# Editing a nanobody against a DUF4258 protein

A glutamate on a loop of the target, a DUF4258 domain-containing protein from Eubacteriales, sits among a lysine and two arginines of the starting nanobody. Nearby, helices offer more acidic side chains, a tyrosine and a hydrophobic patch. All structures and all verdicts on binding here come from computation, not experiment.

Target sequence: MDPKIVIRRAAENEEYYFDLPHALEEADKDAITVYDVEEVMIKGKINQKNPSKNRYRLRYKDIQIVVELVNCEVNIITVMREDRRDNYGKNL

Starting nanobody: QVQLVETGGGLVQAGGSLRLSCVASGGTSDIYRMGWFRQAPGKERDFVAGILLRDGTTYYQDSVKGRFTISRDNAKNTVYLQMNSLKPEDTAVYYCKARLGVRPGSLLTDDVWGRGTLVTVSS

A model of the two together, with the target as the first chain:
């Protein structure tokens, strides 16, 4: 199944998990809400893939998230707000 | 203190239409998404349709795309589900749900469910 479809459906169904405490610490740094994360999952696009780890970077507006698909779970590994002065297009 | 009340369920012939309404009351300003879920007998509750309140973006389970339409009336704090071309497999209790909790830096949410309205589609 297409990873983007899996990630979108996870947000729609509210069946996803955050990698704690890391994702919470990053959300706090950048003032990110669950709504911002769900908006990226539903409306965002995958702009980077690491298939060997089943990891995907998604972007919508100034928010990026990294998602890992493991054991039929959608896990939000990290979240961040782009800083345009840091050339926000850099890949991880 | 958010409360959700669904109306509009009933019995309808296959191919028919129904319109469900969900009226939200109480402290509704913190709601950021609303949606419809359904539970058929012996099954888990399943997503049907949702709407993001910031910009009105709608999204649907694949099995209802093109047949169901979610919409809202902000002046009445009401979300609608227009159900067309109904099939017996659409028979379920339909629940309205609101998700609150947009505090920056917190990954916590608060979910509010309606009591549900029964939709029965006969062949």
């Amino acid at each position: 199944m297409d990873p983007k479809i899996v990630i979108r459906r996870a947000a729609e169904n509210e069946e996803y998990y955050f990698d704690l405490p890391h994702a919470l610490e990053e959300a706090d740094k950048d003032a990110i809400t669950v709504y911002d994360v769900e908006e990226v999952m539903i409306k965002g696009k995958i702009n980077q893939k690491n298939p060997s780890k089943n990891r995907y970077r998604l972007r919508y507006k100034d928010i990026q998230i990294v998602v890992e698909l493991v054991n039929c779970e959608v896990n939000i590994i990290t979240v961040m707000r782009e800083d345009r002065r840091d050339n926000y297009g850099k890949n991880l | 203190q958010v409360q959700l009340v669904e109306t509009g369920g009933g019995l309808v012939q296959a191919g028919g239409s129904l319109r469900l309404s969900c009226v939200a009351s109480g402290g509704t300003s913190d709601i950021y998404r609303m949606g419809w879920f359904r539970q058929a007998p012996g099954k888990e509750r399943d997503f049907v349709a949702g709407i993001l309140l910031r910009d009105g973006t709608t999204y649907y389970q694949d099995s209802v795309k093109g047949r169901f339409t979610i919409s809202r009336d902000n002046a009445k704090n009401t979300v609608y589900l227009q159900m067309n071309s109904l099939k017996p497999e659409d028979t379920a209790v339909y629940y309205c749900k609101a998700r609150l909790g947009v505090r920056p830096g917190s990954l916590l949410t608060d979910d509010v469910w309606g009591r549900g309205t029964l939709v029965t589609v006969s062949s």

Numbering runs sequentially along each chain, without an antibody scheme. The glutamate is the target's Glu14. Edited residues always belong to the binder, mostly to its binding loops (CDR1, CDR2 and CDR3), and the residues they contact belong to the target. Each design is compared with the current lead, initially the starting nanobody.

## Design 1: Arg99→Asp + Arg103→Tyr

In CDR3, Arg99 forms salt bridges with the target's Glu14 and Glu38, while Arg103 grazes Thr33. The design ranks far lower and has no reliable pose. An aspartate facing these glutamates probably turns attraction into repulsion, although the tyrosine may contribute.

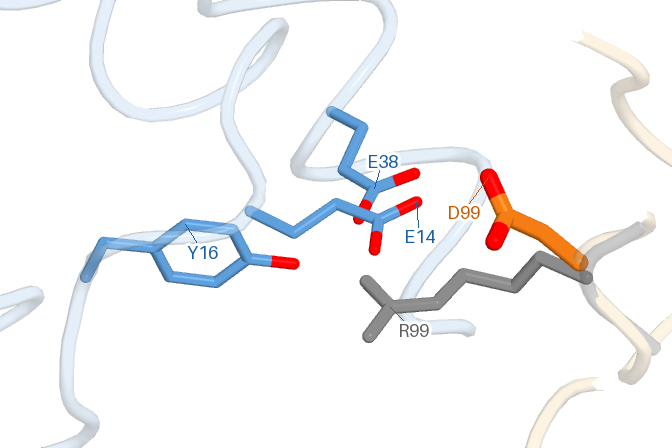
Arg99→Asp overlaid on the earlier pose near Glu14, Tyr16 and Glu38, with the old side chain gray, the new one orange and target residues blue. These views use one predicted model apiece and draw its polar contacts as dashes; a bond that most other predictions lack is treated as absent in the text.

## Design 2: Tyr32→Leu + Leu107→Ser

Tyr32 in CDR1 lies against the target's Tyr35 and hydrogen-bonds to Glu38. Leu107 in CDR3 nestles among Phe18, Ala23, Leu24, Ala27 and Val34. The modelled interaction gets much weaker, with no dependable placement. Leucine cannot supply tyrosine's hydrogen bond, and a small, polar serine would cover the hydrophobic patch poorly.

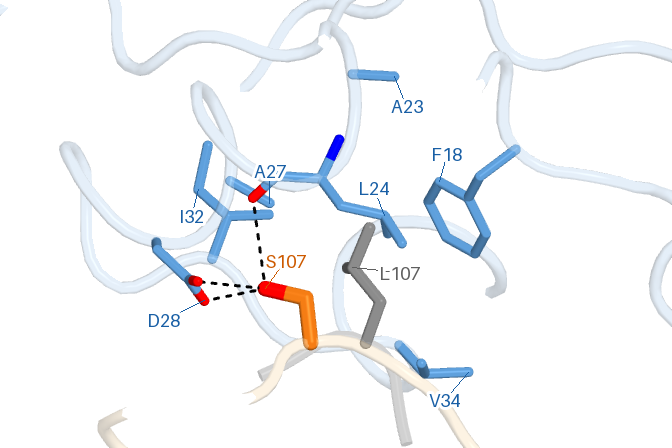
Leu107→Ser beside Phe18, Leu24, Ala27 and Val34.

## Design 3: Tyr32→Ser + Arg99→Asn

Both binder residues originally reach Glu38, and Arg99 also pairs with Glu14. This design is inferior by the score. Ser32 still touches Tyr35 and Asn99 hydrogen-bonds to Glu14, but neither reaches Glu38, and the binder's Arg33 loses its bond to the Glu12 backbone. Short, neutral side chains apparently preserve only part of the polar network.

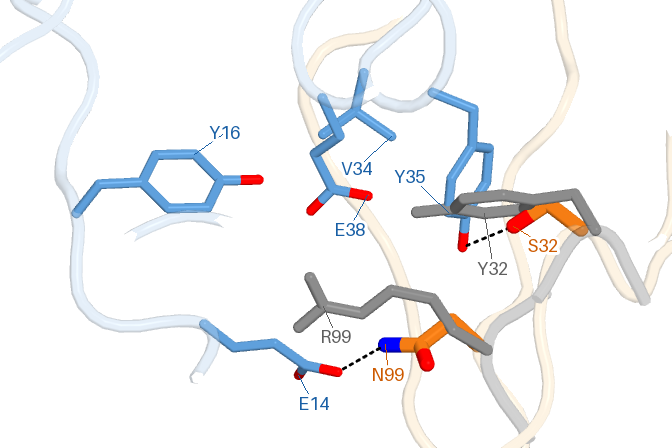
Tyr32→Ser and Arg99→Asn near Glu14, Tyr35 and Glu38.

## Design 4: Arg33→Gly + Arg99→His

Arg33 in CDR1 hydrogen-bonds to the backbone of Ala11 and Glu12 and, like Arg99, pairs with Glu14 and Glu38. The variant is a much poorer predicted binder, and its position is uncertain. Glycine has no side chain and histidine is mostly neutral, so the glutamates likely lose much of their compensating charge.

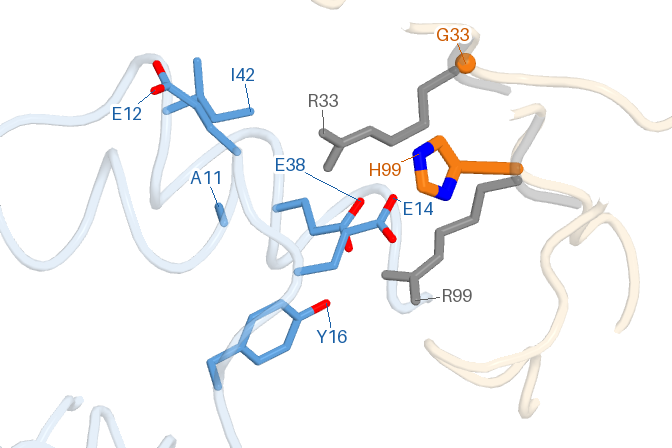
Arg33→Gly and Arg99→His overlaid on the earlier pose near Glu12, Glu14 and Glu38.

## Design 5: Leu52→Arg + Tyr59→Ser

In CDR2, Leu52 rests on the target's Tyr35, and Tyr59 on Glu12 and Ile42. The pair of edits is predicted to destabilize the complex, and no clear pose emerges. Replacing these side chains with a charged one and a small one plausibly sacrifices nonpolar packing.

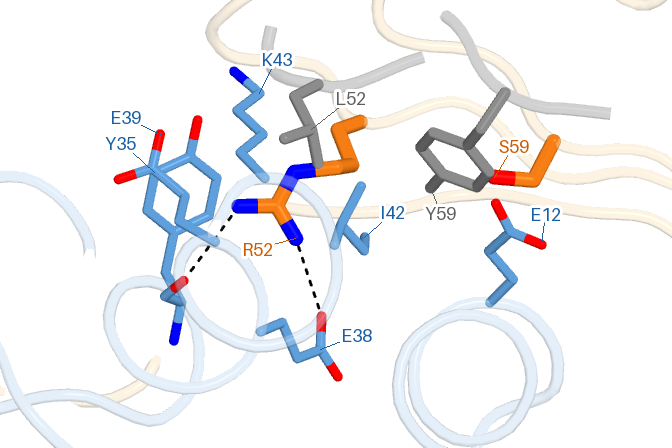
Leu52→Arg and Tyr59→Ser near Glu12, Tyr35 and Ile42.

## Design 6: Tyr32→His + Arg33→Asn + Leu52→Asp + Gly105→Arg

Tyr32 and Leu52 meet the target's Tyr35, Arg33 engages Glu14 and Glu38, and Gly105 in CDR3 makes a backbone-to-backbone hydrogen bond with Ile32. The result is far inferior by the score and cannot be placed reliably. Losing Arg33 while adding an acid near an acidic helix is a likely burden, but the edits cannot be separated.

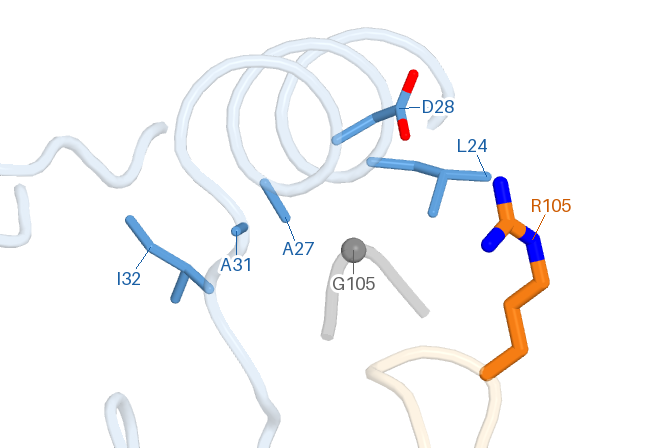
Gly105→Arg overlaid on the earlier pose near Asp28, Ala31 and Ile32.

## Design 7: Thr57→Gly + Arg103→Gln + Leu107→Asn + Leu108→Ile

Thr57 in CDR2 hydrogen-bonds to the target's Lys43, and Leu107 covers the hydrophobic patch. Arg103 and Leu108 only brush Thr33 and Val34, respectively. The design ranks much lower, with its pose unresolved. Glycine gives up the hydroxyl, and asparagine, like serine earlier, probably suits the nonpolar patch badly.

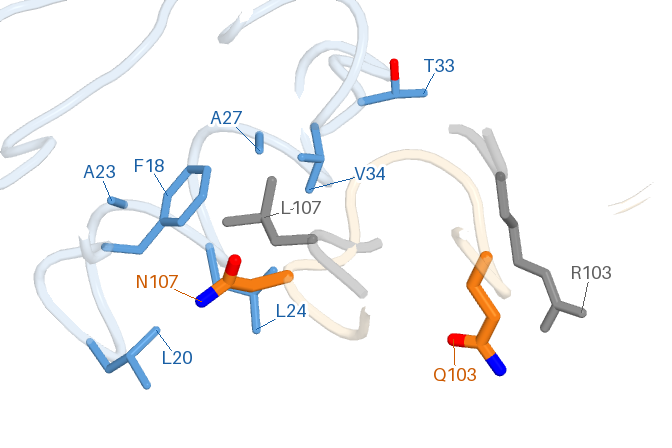
Leu107→Asn and Arg103→Gln near Phe18, Leu24, Thr33 and Val34.

## Design 8: Tyr32→Val + Leu52→Thr + Gly105→Leu + Leu107→Phe

Tyr32 and Leu52 pack against Tyr35, Gly105 bonds to the Ile32 backbone, and Leu107 occupies the patch. These edits are predicted to destabilize the complex severely, leaving no trustworthy arrangement. The smaller residues may uncover Tyr35 while the larger ones crowd CDR3.

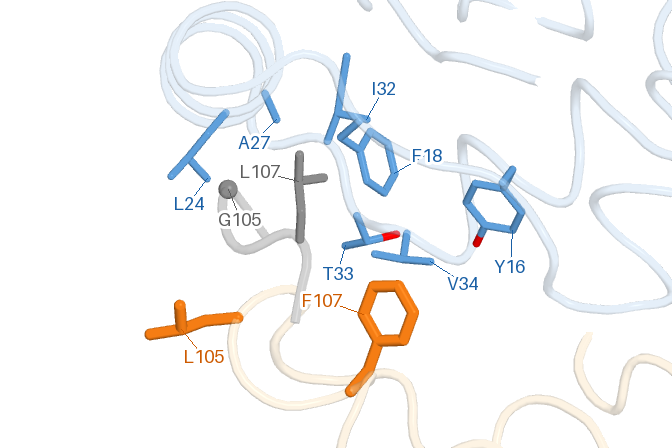
Leu107→Phe and Gly105→Leu overlaid on the earlier pose near Phe18, Leu24 and Ile32.

## Design 9: Gly105→Lys + Leu107→Phe

Here only the CDR3 residues at Ile32 and the hydrophobic patch change. The modelled interaction again becomes much weaker, without a settled pose. Phenylalanine is nonpolar, so shape may matter at position 107, though the lysine could equally be responsible.

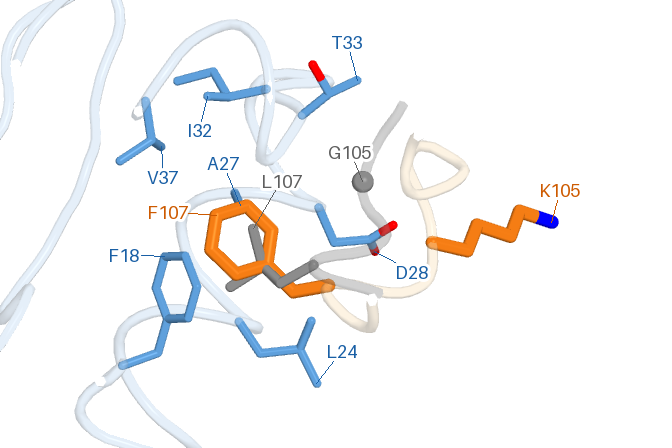
Leu107→Phe and Gly105→Lys near Phe18, Leu24, Asp28 and Ile32.

## Design 10: Asp55→Thr + Arg99→Phe + Ser106→Arg + Leu107→Val

Asp55 in CDR2 pairs with the target's Lys43, despite lying near Glu39, and Arg99 pairs with Glu14 and Glu38. Ser106 skims Leu24 and Ile32, beside Leu107 on the patch. This is a far poorer predicted binder, with no credible pose. Lost salt bridges and valine's shorter reach could both contribute.

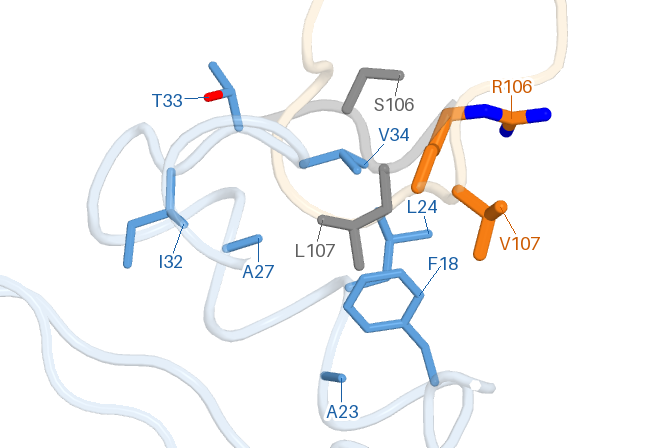
Leu107→Val and Ser106→Arg overlaid on the earlier pose near Phe18, Leu24 and Ile32.

## Design 11: Tyr59→Leu + Gly101→Leu

Tyr59 lies against Glu12 and Ile42, whereas Gly101 in CDR3 has no lasting contact. The design ranks higher and becomes the current lead. Leu59 keeps both partners, and the binder's Leu101 and Leu107 now meet Thr33. Binder framework residue Phe37 reaches Glu14, while Pro104 loses its packing and Gly105 its backbone bond. Added nonpolar contact may outweigh those losses, but neither edit is tested alone.

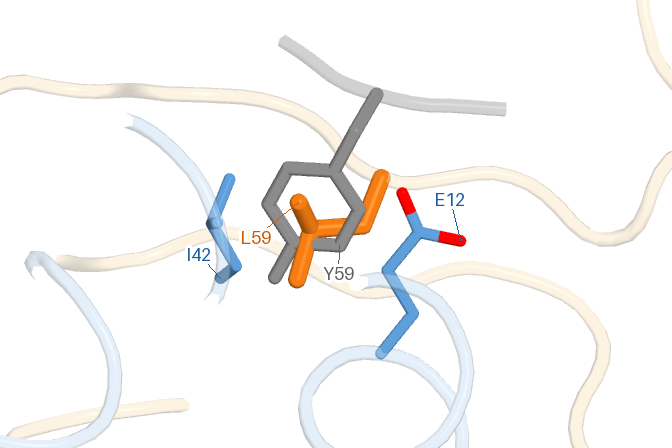
Tyr59→Leu beside Glu12 and Ile42.

## Design 12: Leu52→Phe + Arg103→Gly + Ser106→Met + Asp110→Glu

In the current lead, Leu52 touches Tyr35, Arg103 now pairs with Asp28, Ser106 makes only glancing contacts, and Asp110 in CDR3 has no steady partner. The modelled interaction gets stronger, and all these edits are carried forward.

Phe52 spans Tyr35 and Ile42. Met106 lies along Ala27, Asp28, Ala31, Ile32 and Thr33, with a backbone hydrogen bond to Asp28. Gly103 and Glu110 make no persistent contact. The larger nonpolar side chains at 52 and 106 probably repay the lost salt bridge.

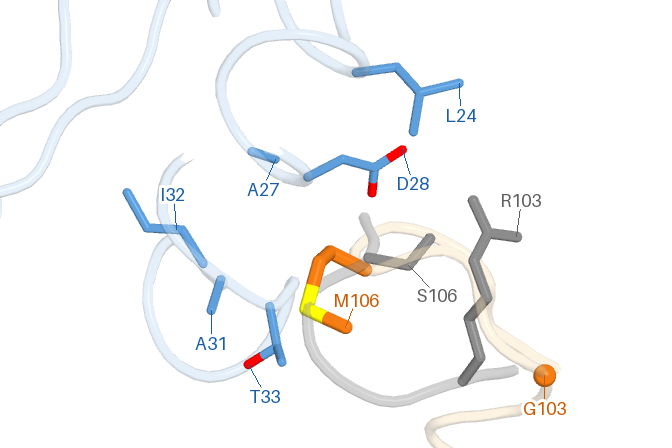
Ser106→Met and Arg103→Gly near Ala27, Asp28, Ile32 and Thr33.

## Design 13: Tyr32→Asp + Phe52→Asp + Arg54→Lys + Asp55→Ser

Tyr32, Phe52 and CDR2's Arg54 surround the target's Tyr35, while Asp55 pairs with Lys43. The variant is far inferior by the score and lacks a convincing pose. Aspartates in place of aromatic rings likely remove packing and repel the target's Glu38 and Glu39.

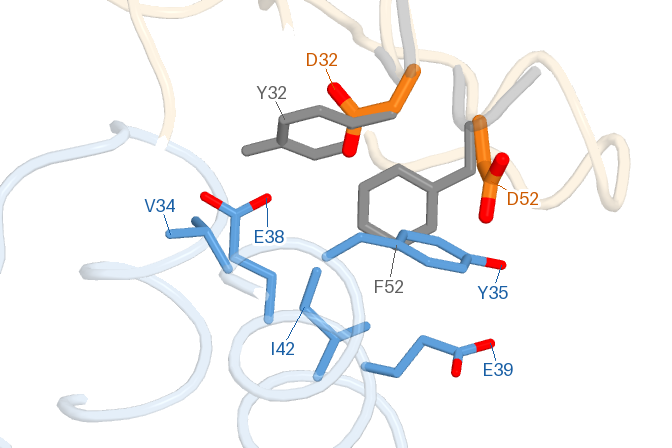
Phe52→Asp and Tyr32→Asp overlaid on the earlier pose near Tyr35, Glu38 and Glu39.

## Design 14: Tyr32→Asn + Thr57→His + Leu59→Phe + Leu107→Ile

Tyr32 and Thr57 hydrogen-bond to Glu38 and Lys43, respectively. Leu59 meets Glu12 and Ile42, and Leu107 sits on the patch. The design ranks far lower. Asn32 and His57 keep some packing but lose those hydrogen bonds. Phe59 retains its partners, while Ile107 trades Val34 for Ala23 and Thr33. The missing bonds and shifted CDR3 packing may together explain the drop.

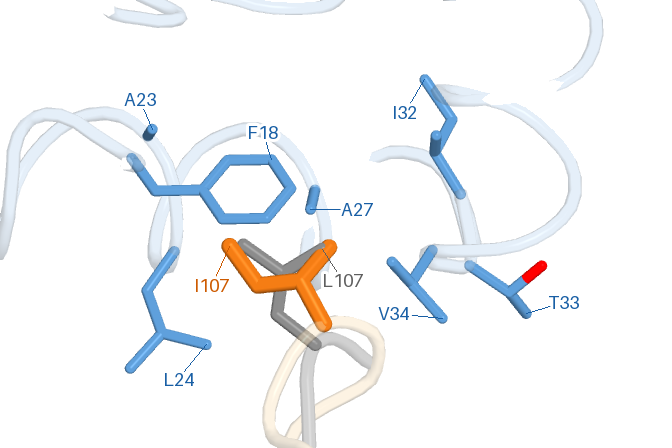
Leu107→Ile among Phe18, Ala23, Leu24, Thr33 and Val34.

## Design 15: Leu53→Ile + Gly105→Gln

Leu53 in CDR2 has no steady target contact, and Gly105 now only grazes Asp28. The edits are predicted to stabilize the complex, making this the current lead. Ile53 also stays clear of the target, and Gln105 merely brushes Leu24 and Asp28, so the contacts do not explain the gain.

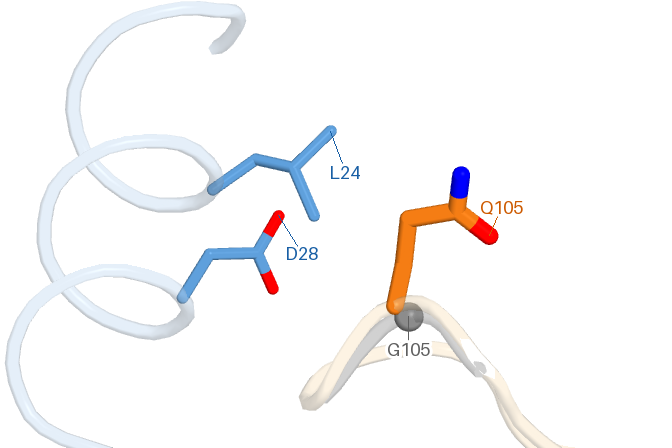
Gly105→Gln near Leu24 and Asp28.

## Design 16: Phe52→Tyr + Arg54→Ala

Phe52 contacts Tyr35 and Ile42, and Arg54 leans on Tyr35. The variant is a much poorer predicted binder. Tyr52 keeps the packing and adds a hydrogen bond to Glu38, while Ala54 loses contact. The binder's Asp55 gains a bond to Tyr35, but both it and Thr57 release Lys43. CDR2 seems to shift, at a cost the new bonds do not cover.

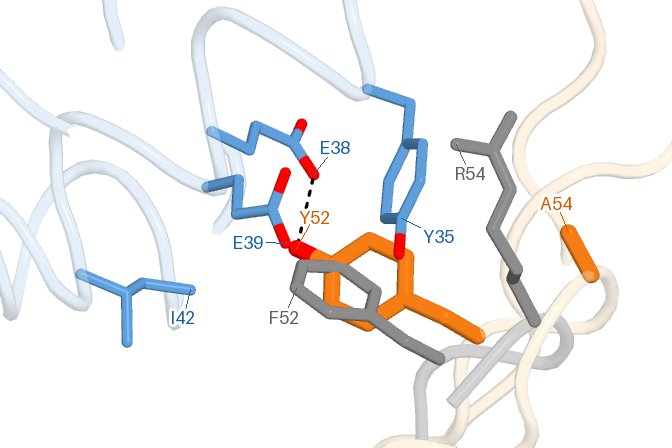
Phe52→Tyr and Arg54→Ala near Tyr35, Glu38 and Ile42.

## Design 17: Arg54→Ala + Lys97→Arg

Arg54 rests on Tyr35, and Lys97 in CDR3 packs against Glu14 and forms a salt bridge with it. The ranking is essentially unchanged, and the current lead stays. Ala54 touches Tyr35 and Arg97 keeps the bridge, though the binder's Arg99 loses its bridge to Glu38. Since alanine is tolerated here, the previous drop more likely involves Tyr52, alone or combined with Ala54.

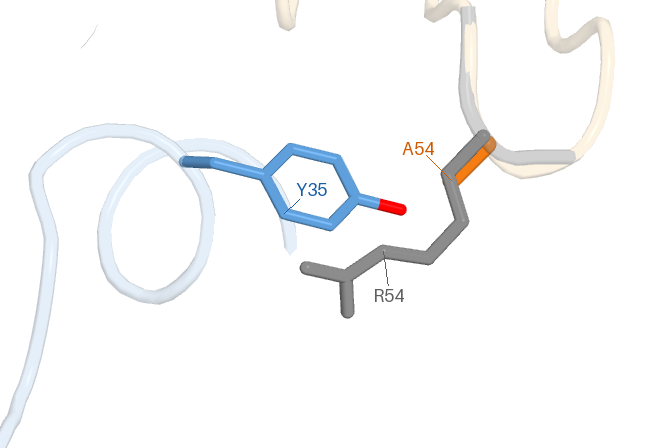
Arg54→Ala beside Tyr35.

## Design 18: Asp55→Glu + Met106→Ala

Asp55 pairs with Lys43 near Glu39, and Met106 stretches from Ala27 to Thr33. The modelled interaction gets weaker, so neither edit is kept. Glu55 has the same charged neighbors as before. Ala106 keeps Ala27, Asp28 and the backbone bond but loses Ala31, Ile32 and Thr33, and the binder's Leu107 also leaves Thr33. Reduced packing is the likelier cause.

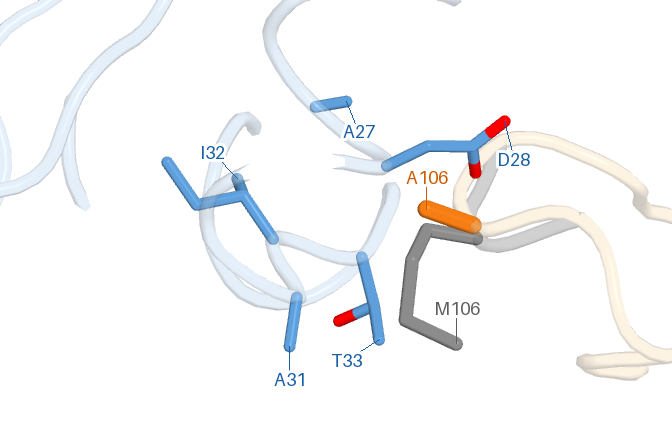
Met106→Ala near Ala27, Asp28, Ala31, Ile32 and Thr33.

## What the target asks of a binder

Design 15 is the best overall, ranking far above the start with a confidently predicted interface. It carries Leu52→Phe + Leu53→Ile + Tyr59→Leu + Gly101→Leu + Arg103→Gly + Gly105→Gln + Ser106→Met + Asp110→Glu.

Final nanobody: QVQLVETGGGLVQAGGSLRLSCVASGGTSDIYRMGWFRQAPGKERDFVAGIFIRDGTTLYQDSVKGRFTISRDNAKNTVYLQMNSLKPEDTAVYYCKARLLVGPQMLLTEDVWGRGTLVTVSS

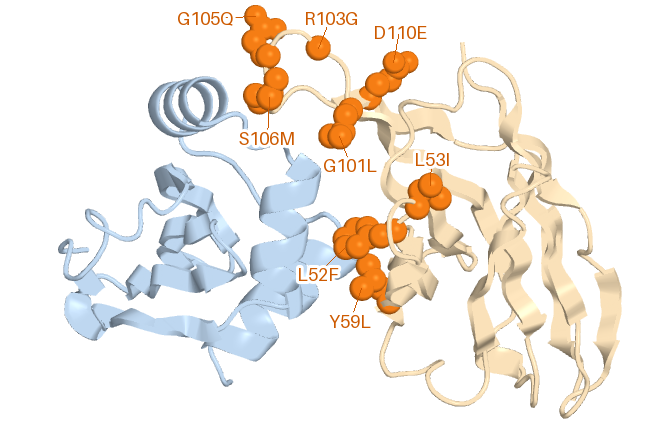
The final complex, with the target pale blue, the binder pale orange and side chains that differ from the start shown as orange spheres.

Because edits came in groups, preferences at single positions remain inferences. The predictions favor positive charge at binder positions 33, 97 and 99, facing the target's Glu14 and Glu38, with arginine at 33 and 99 and either lysine or arginine at 97. They also favor Tyr32, whose ring meets Tyr35 while its hydroxyl bonds to Glu38, and an acid at 55 with threonine at 57 to hold Lys43.

Around this polar network, the preferred side chains are nonpolar: phenylalanine at 52 across the target's Tyr35 and Ile42, leucine at 59 on Ile42, leucine at 101 on Thr33, and methionine at 106 along the surface from Ala27 to Thr33. Leucine at 107 suits the patch around Phe18, Leu24 and Val34, and every design replacing it ranks far lower.

The predictions argue against placing new acids near the target's glutamates, shortening Tyr32 or Met106, putting polar groups at 52 or 107, and accepting new hydrogen bonds at the expense of the hold on Lys43.